Editing a minibinder against a bacterial C_GCAxxG_C_C family protein

The target was a bacterial C_GCAxxG_C_C family protein.

Target sequence: MEDRIQKAVELFKSGYNCSQSVVAAFADMYGFTQEQAVRMSASFGGGIGRMRETCGAACGLFLIAGLETGATEATDREGKAANYAVVQELAAEFKKRNGSLICGELLGLKKKEPISTVPEERNTQYYSKRPCAKMVEEAARIWVEYLEKHPK

Starting binder: GMSEREAVELIEREILEAAGEEENPLELFYEFEDMIFFELTDRGFSPREAARILAEVFRRLKASQ

A model of the two together, with the target as the first chain:
């Protein structure tokens, strides 16, 4: 399962967005091809289509939770509640490790600065912090840990 | 303010410097693409302008491979 965490990070570094990377790393476990996985998750990158809302890596984690525990009968109220409880558990763990579910908060991009005024020290520090890759890795790790706590 | 051309040249230079000899600059571009997009729109570029700047940065980085 550690290989799936590494797969998610490799997918992200190859150009998939945060959500696509997380979902595609696990999709075959649920009978989905990589193409299907990246298509269904594509819109959630950049905090849902670059709106800075919910983190794309977290959205990918929630999509996988739906594949594992989602209720498929419209009247299954207990199954719906159980799936939402899983989502809340995963969200709590994600927030605990990363500080928020919100893209804009996780990236710290609230301050407006001219691009031409970026100091040399800030440039080095800026590119040394890999917040998006870290979010992808942590989302995948949280799911691996969930699966380990809930073996089949 | 800063022109699209100036933004392209600045971002390309920053990515190449950050990648140095050890990292693939295209991988670094992918990792920071959304963060850079947000900084551009915070700077006052429209979403369309920010996307155009990123596309040109990508093309220049790819051409230097």

Every structure and binding effect described here was predicted by computation rather than measured.

Round 1 made E27K+F38E in the binder's second helix. Glu27 had only grazed target Lys13, whereas Phe38 nestled among target Gly46, Arg50, Arg52, Cys103, Leu107 and Leu109, with a backbone hydrogen bond to Arg52. Scoring against the target placed the pair far below the starting design, which remained the baseline. No reliable bound arrangement emerged. Putting a charge where an aromatic ring had been enclosed was probably costly, although the two edits were not separated.

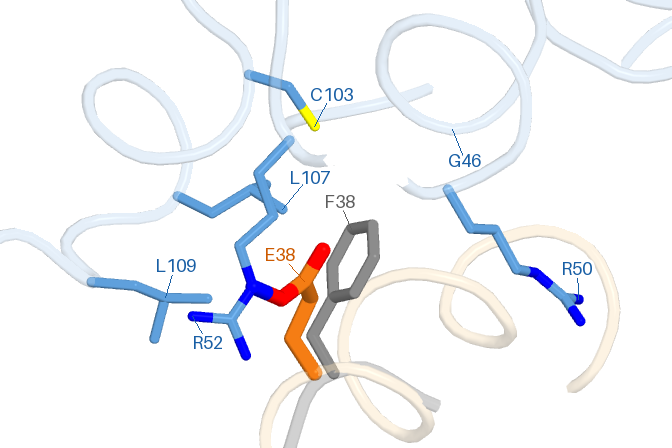
F38E is shown with the old side chain in gray, the new one in orange, and target Gly46, Arg50, Arg52, Cys103, Leu107 and Leu109 in blue. In every panel, a dashed line is a polar contact in that particular model; a bond that most other predictions lack is treated as absent in the text.

Round 2 tried M35L in the same helix, where Met35 lay against target Leu107, Leu109, Tyr126 and Pro131. With this edit, binding was predicted to be better, and M35L entered the baseline. Leu35 kept all those partners except Pro131, while binder Leu28, Tyr30 and Glu31 rearranged their contacts. Leucine is less flexible than methionine and may have fitted this hydrophobic patch with less loss of freedom.

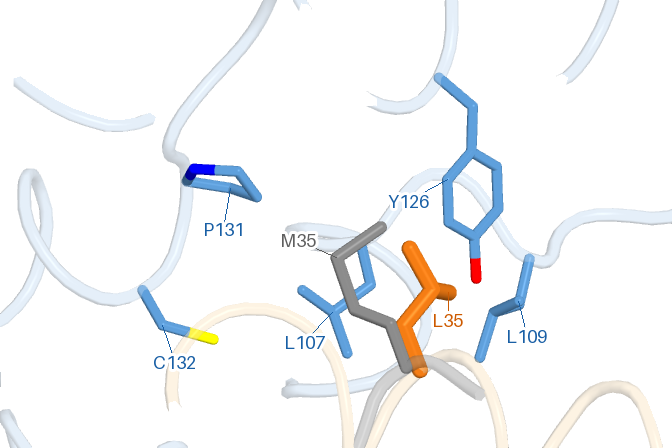
M35L is shown with target Leu107, Leu109, Tyr126, Pro131 and Cys132.

Round 3 made Y30F, removing the hydroxyl from a second-helix ring that rested on target Lys13, Ser14 and Gly15. According to the prediction, the binder was about as good at holding the target, and the baseline stood. Phe30 still met target Ser14 and Gly15, suggesting that the hydroxyl and the Lys13 contact added little.

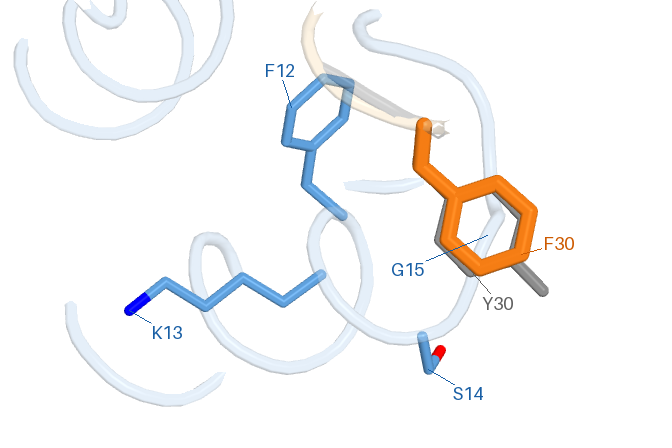
Y30F appears beside target Phe12, Lys13, Ser14 and Gly15.

Round 4 combined Y30E+F32L in the second helix. Binder Tyr30 covered target Lys13 through Gly15, and Phe32 leaned on target Tyr126 and Tyr127. The computed ranking put the pair far below the baseline, and it was dropped. Glu30 reached only target Gly15, and Leu32 only target Tyr127. Losing two broad rings likely left the surfaces less well matched, though either edit could have dominated.

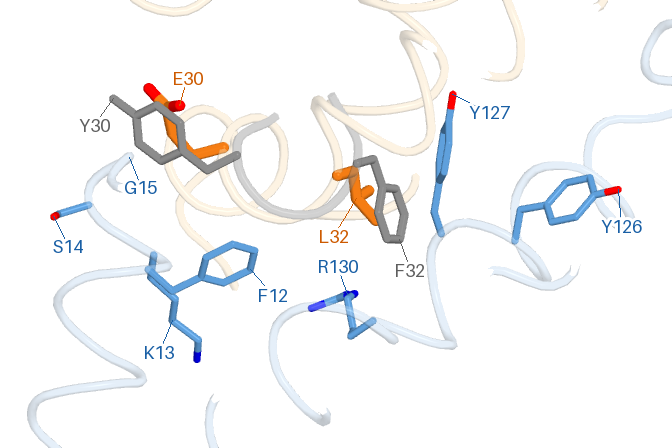
Y30E+F32L is shown with target Phe12 through Gly15, Tyr126, Tyr127 and Arg130.

Round 5 tested Y30T+F37Y, changing the ring beside target Lys13 through Gly15 and another, two turns along the helix, that lay against target Arg50. With these edits, binding was expected to be far poorer, so neither was kept. Thr30 hydrogen-bonded to the target's Lys13 backbone and touched Gly15 but lost Ser14, while Tyr37 stayed on target Arg50. A small polar residue may have been a poor substitute for a ring at position 30, but harm from the added hydroxyl at 37 could not be excluded.

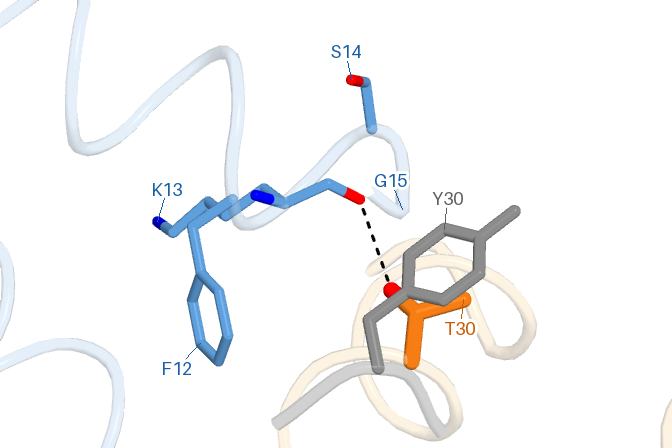
Y30T appears with target Phe12, Lys13, Ser14 and Gly15.

Round 6 introduced E23F+F38R. Glu23, in a binder loop, formed a salt bridge with target Arg130, and Phe38 occupied the pocket bordered by target Arg50, Arg52, Leu107 and Leu109. The prediction made this binder far worse at holding the target, and the baseline stayed. The complex could not be modelled with confidence. Arginine at 38 would bring positive charge toward two target arginines, and phenylalanine at 23 could not keep the salt bridge, so both were plausible liabilities.

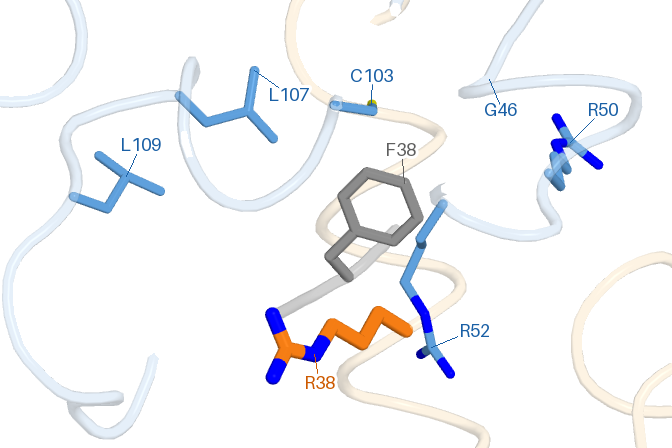
F38R is shown with target Gly46, Arg50, Arg52, Cys103, Leu107 and Leu109.

Round 7 made E31D+F37M in the second helix. Glu31 touched target Phe12, Arg130 and Cys132 and hydrogen-bonded to the backbone of Cys132 and Ala133, while binder Phe37 flanked target Arg50. Scoring placed the modelled pair far below the baseline, and it was discarded. Both new residues kept the same partners, so the contacts did not explain the drop. The shorter acid may have been strained, or methionine may have covered the arginine less well than a flat ring.

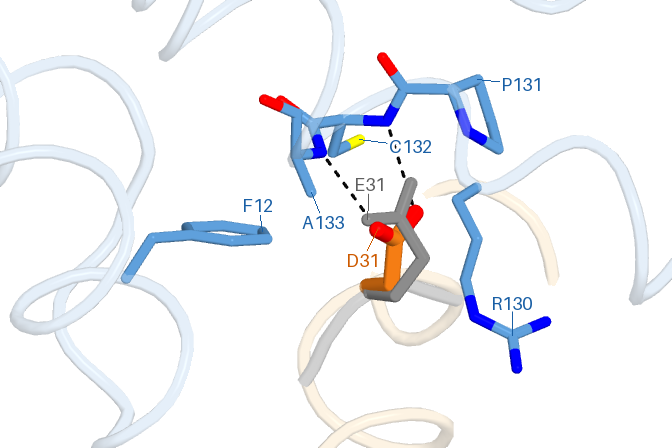
E31D appears with target Phe12 and Arg130 through Ala133.

Round 8 moved to the binder's first helix with E14H. Glu14 formed a salt bridge with target Arg122, touched Asn123 and hydrogen-bonded to Tyr127. With histidine there, predicted binding was comparable, and the baseline was retained. His14 kept only a contact with target Tyr127. The lost polar links may have been worth little because water competes for such groups.

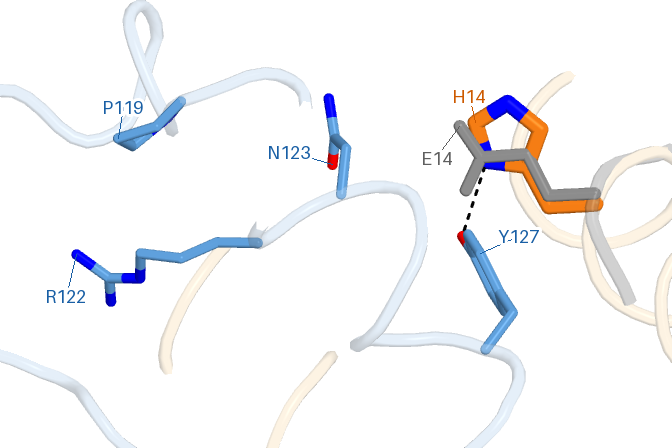
E14H is shown with target Pro119, Arg122, Asn123 and Tyr127.

Round 9 applied E33R+F37A to two second-helix residues that met target Arg50, Glu33 through a salt bridge and Phe37 through its ring. According to the prediction, the binder became far worse at holding the target, and the edits were set aside. Arg33 gained a hydrogen bond to the target's Gly15 backbone but sat close to the like charge of Arg50, which binder Ala37 still touched. Repulsion and a much smaller covering side chain could each have contributed.

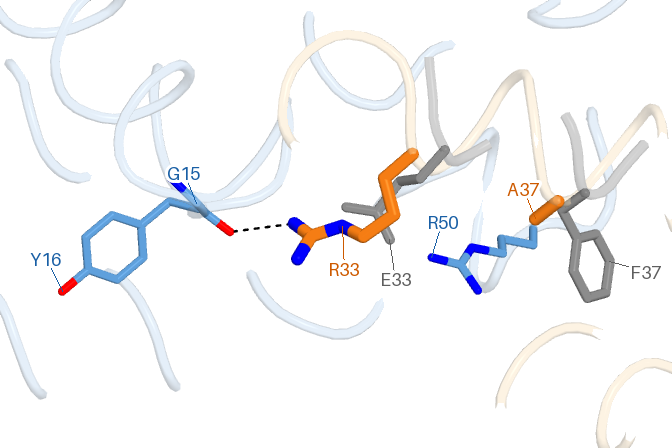
E33R+F37A appears with target Gly15, Tyr16 and Arg50.

Round 10 paired Y30E+E39M. Tyr30 lay along target Lys13 through Gly15, and Glu39, later in the same helix, made a salt bridge with target Arg122 and a hydrogen bond to Tyr126. The calculation ranked the pair far below the baseline, which was unchanged. Glu30 met only target Gly15, hydrogen-bonding to its backbone, and Met39 scarcely reached target Tyr126. Once again a large drop accompanied loss of the ring at 30, suggesting that it mattered, although it had never been removed alone.

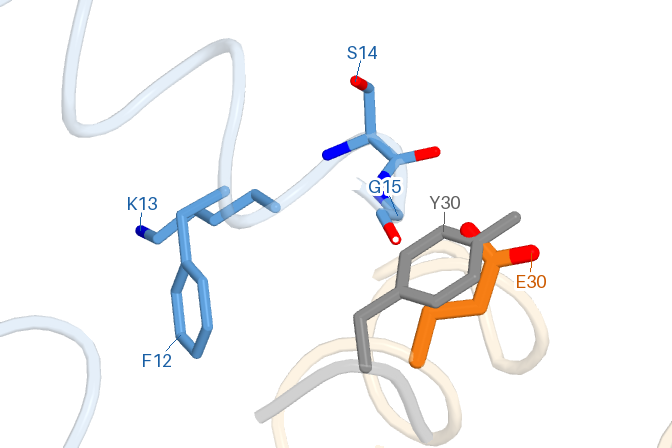
Y30E is shown beside target Phe12, Lys13, Ser14 and Gly15.

Round 11 tried E27K+E31M in the second helix. Glu27 touched target Lys13, and Glu31 hydrogen-bonded to the backbone of target Cys132 and Ala133. With both replaced, binding was expected to be poorer, and the pair was not adopted. Lys27 hardly met target Lys13, while Met31 contacted target Phe12, Lys13 and Arg130 without the hydrogen bonds. Removing two acids near a lysine and an arginine probably weakened the charge match.

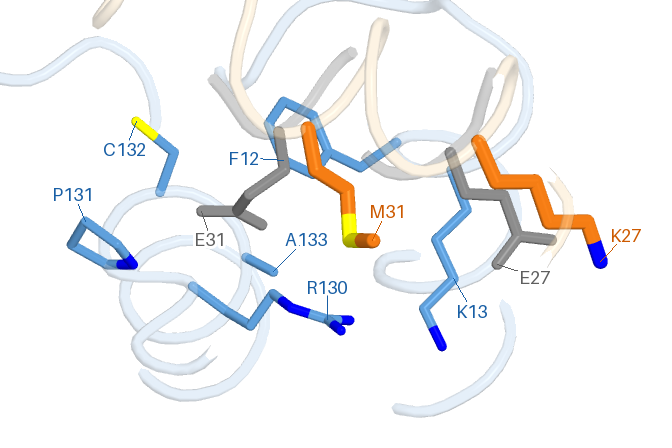
E27K+E31M appears with target Phe12, Lys13 and Arg130 through Ala133.

Round 12 made F32Y+I36H, one turn apart on the second helix. Phe32 rested against target Tyr126 and Tyr127, while Ile36 only skimmed those residues and target Arg122. The prediction made the binder better at holding the target, and both edits joined M35L in the baseline. Tyr32 hydrogen-bonded to the backbone of target Tyr126, Tyr127 and Arg130 and also touched Pro131. His36 hydrogen-bonded to target Tyr127. Together they appeared to satisfy polar groups while preserving ring contacts.

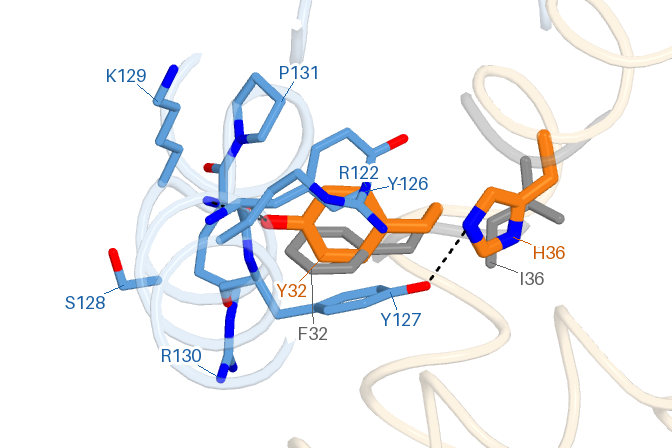
F32Y+I36H is shown with target Arg122 and Tyr126 through Pro131.

Round 13 tested V57A in the binder's third helix, where Val57 had no lasting contact with the target. Computed scoring placed it about level with the baseline, so valine stayed. Ala57 likewise made no persistent contact, which probably explained the tolerance.

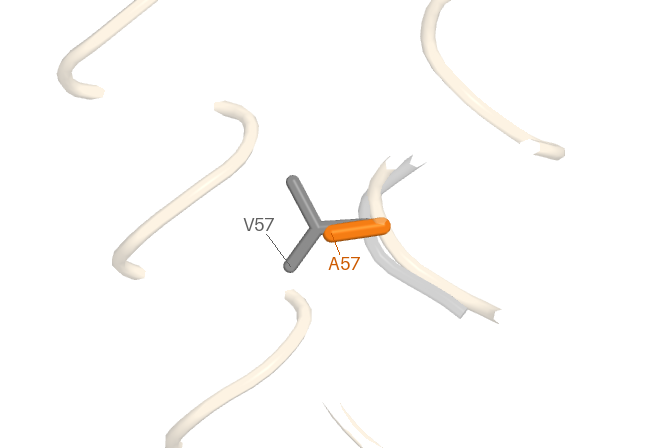
V57A is shown with no target residue near enough to draw.

Round 14 introduced T41E+R43Y toward the end of the second helix. Thr41 hydrogen-bonded to target Arg52, and Arg43 had no consistent target partner. With these edits, binding was predicted to be better, and both entered the baseline. Glu41 formed a salt bridge with target Arg52, while Tyr43 found no stable partner. Binder Glu31 also traded its links to target Cys132 for a Lys13 contact and an Arg130 salt bridge. The new charge pair at 41 was a plausible cause, but removing a positive charge at 43 might also have suited this arginine-rich site.

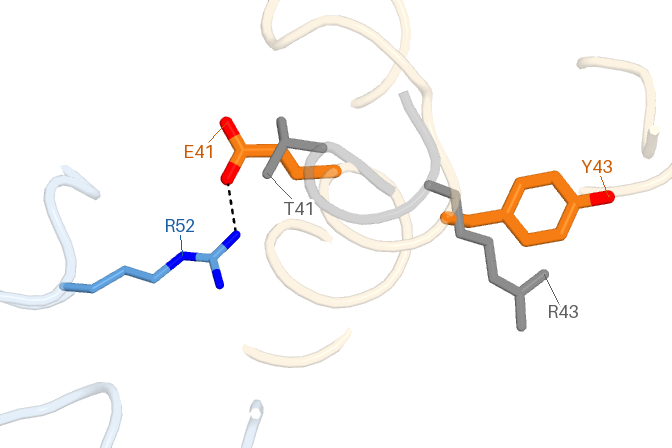
T41E+R43Y appears with target Arg52.

Round 15 combined E14D+E39V. First-helix Glu14 engaged target Arg122, Asn123 and Tyr127, and second-helix Glu39 hydrogen-bonded to target Tyr126. According to the prediction, the binder held the target less well, and the baseline stood. Asp14 kept the salt bridge with target Arg122 and Val39 touched target Ile115 and Tyr126, but both positions lost their hydrogen bonds to the tyrosines. Binder Ile15 and Leu28 also left target Tyr127. The tolerance of E14H pointed toward position 39, though a cost peculiar to the short aspartate remained possible.

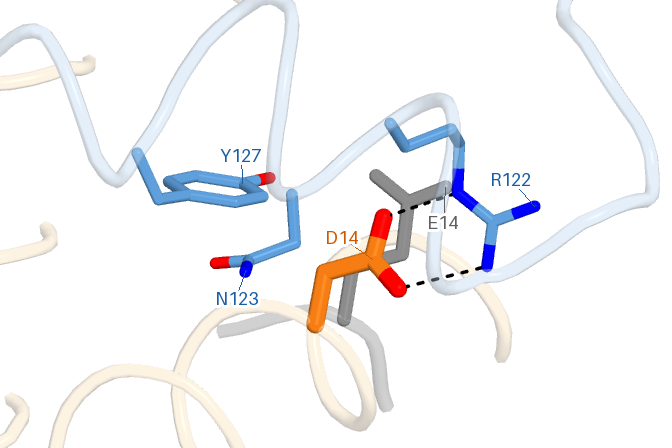
E14D is shown with target Arg122, Asn123 and Tyr127.

Round 16 made H36L+F58L. His36 touched target Tyr126 and hydrogen-bonded to Tyr127, while Phe58, in the binder's third helix, had no regular target contact. The computed ranking put the pair roughly level with the baseline, and it was not carried forward. Leu36 touched target Arg122 instead, and Leu58 stayed out of the interface. This hinted that the histidine's hydrogen bond was dispensable, unless the two edits offset each other.

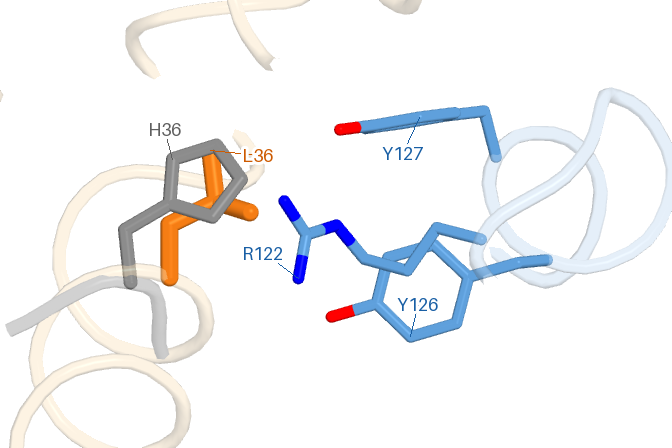
H36L appears with target Arg122, Tyr126 and Tyr127.

The best design carried M35L+F32Y+I36H+T41E+R43Y. It was predicted to bind far better than the starting design, and its interface was modelled with confidence.

Final binder: GMSEREAVELIEREILEAAGEEENPLELFYEYEDLHFFELEDYGFSPREAARILAEVFRRLKASQ

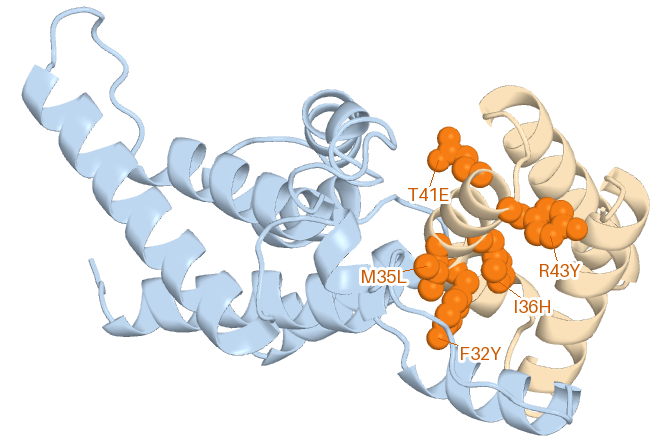
The whole final complex shows the target in pale blue and the binder in pale orange, with side chains that differ from the start as orange spheres.

The predictions favored a binder whose second helix carried the interface with rings and acids. Its nonpolar contacts came from Phe38 in the pocket by target Leu107 and Leu109, leucine at 35 beside it, tyrosine or phenylalanine at 30 over target Ser14 and Gly15, and Phe37 against target Arg50. Tyrosine at 32, introduced with histidine at 36, added hydrogen bonds around target Tyr126 and Tyr127. Acids matched the target's arginines: binder Glu23 and Glu31 for Arg130, Glu33 and Asp34 for Arg50, and Glu41 and Asp42 for Arg52. Binder positions 14, 36, 57 and 58 tolerated some change. On evidence from paired edits, the predictions disfavored a charge at 38, loss of the rings at 30, 32 or 37, positive residues at 27 or 33, and replacement of the glutamates at 31 or 39.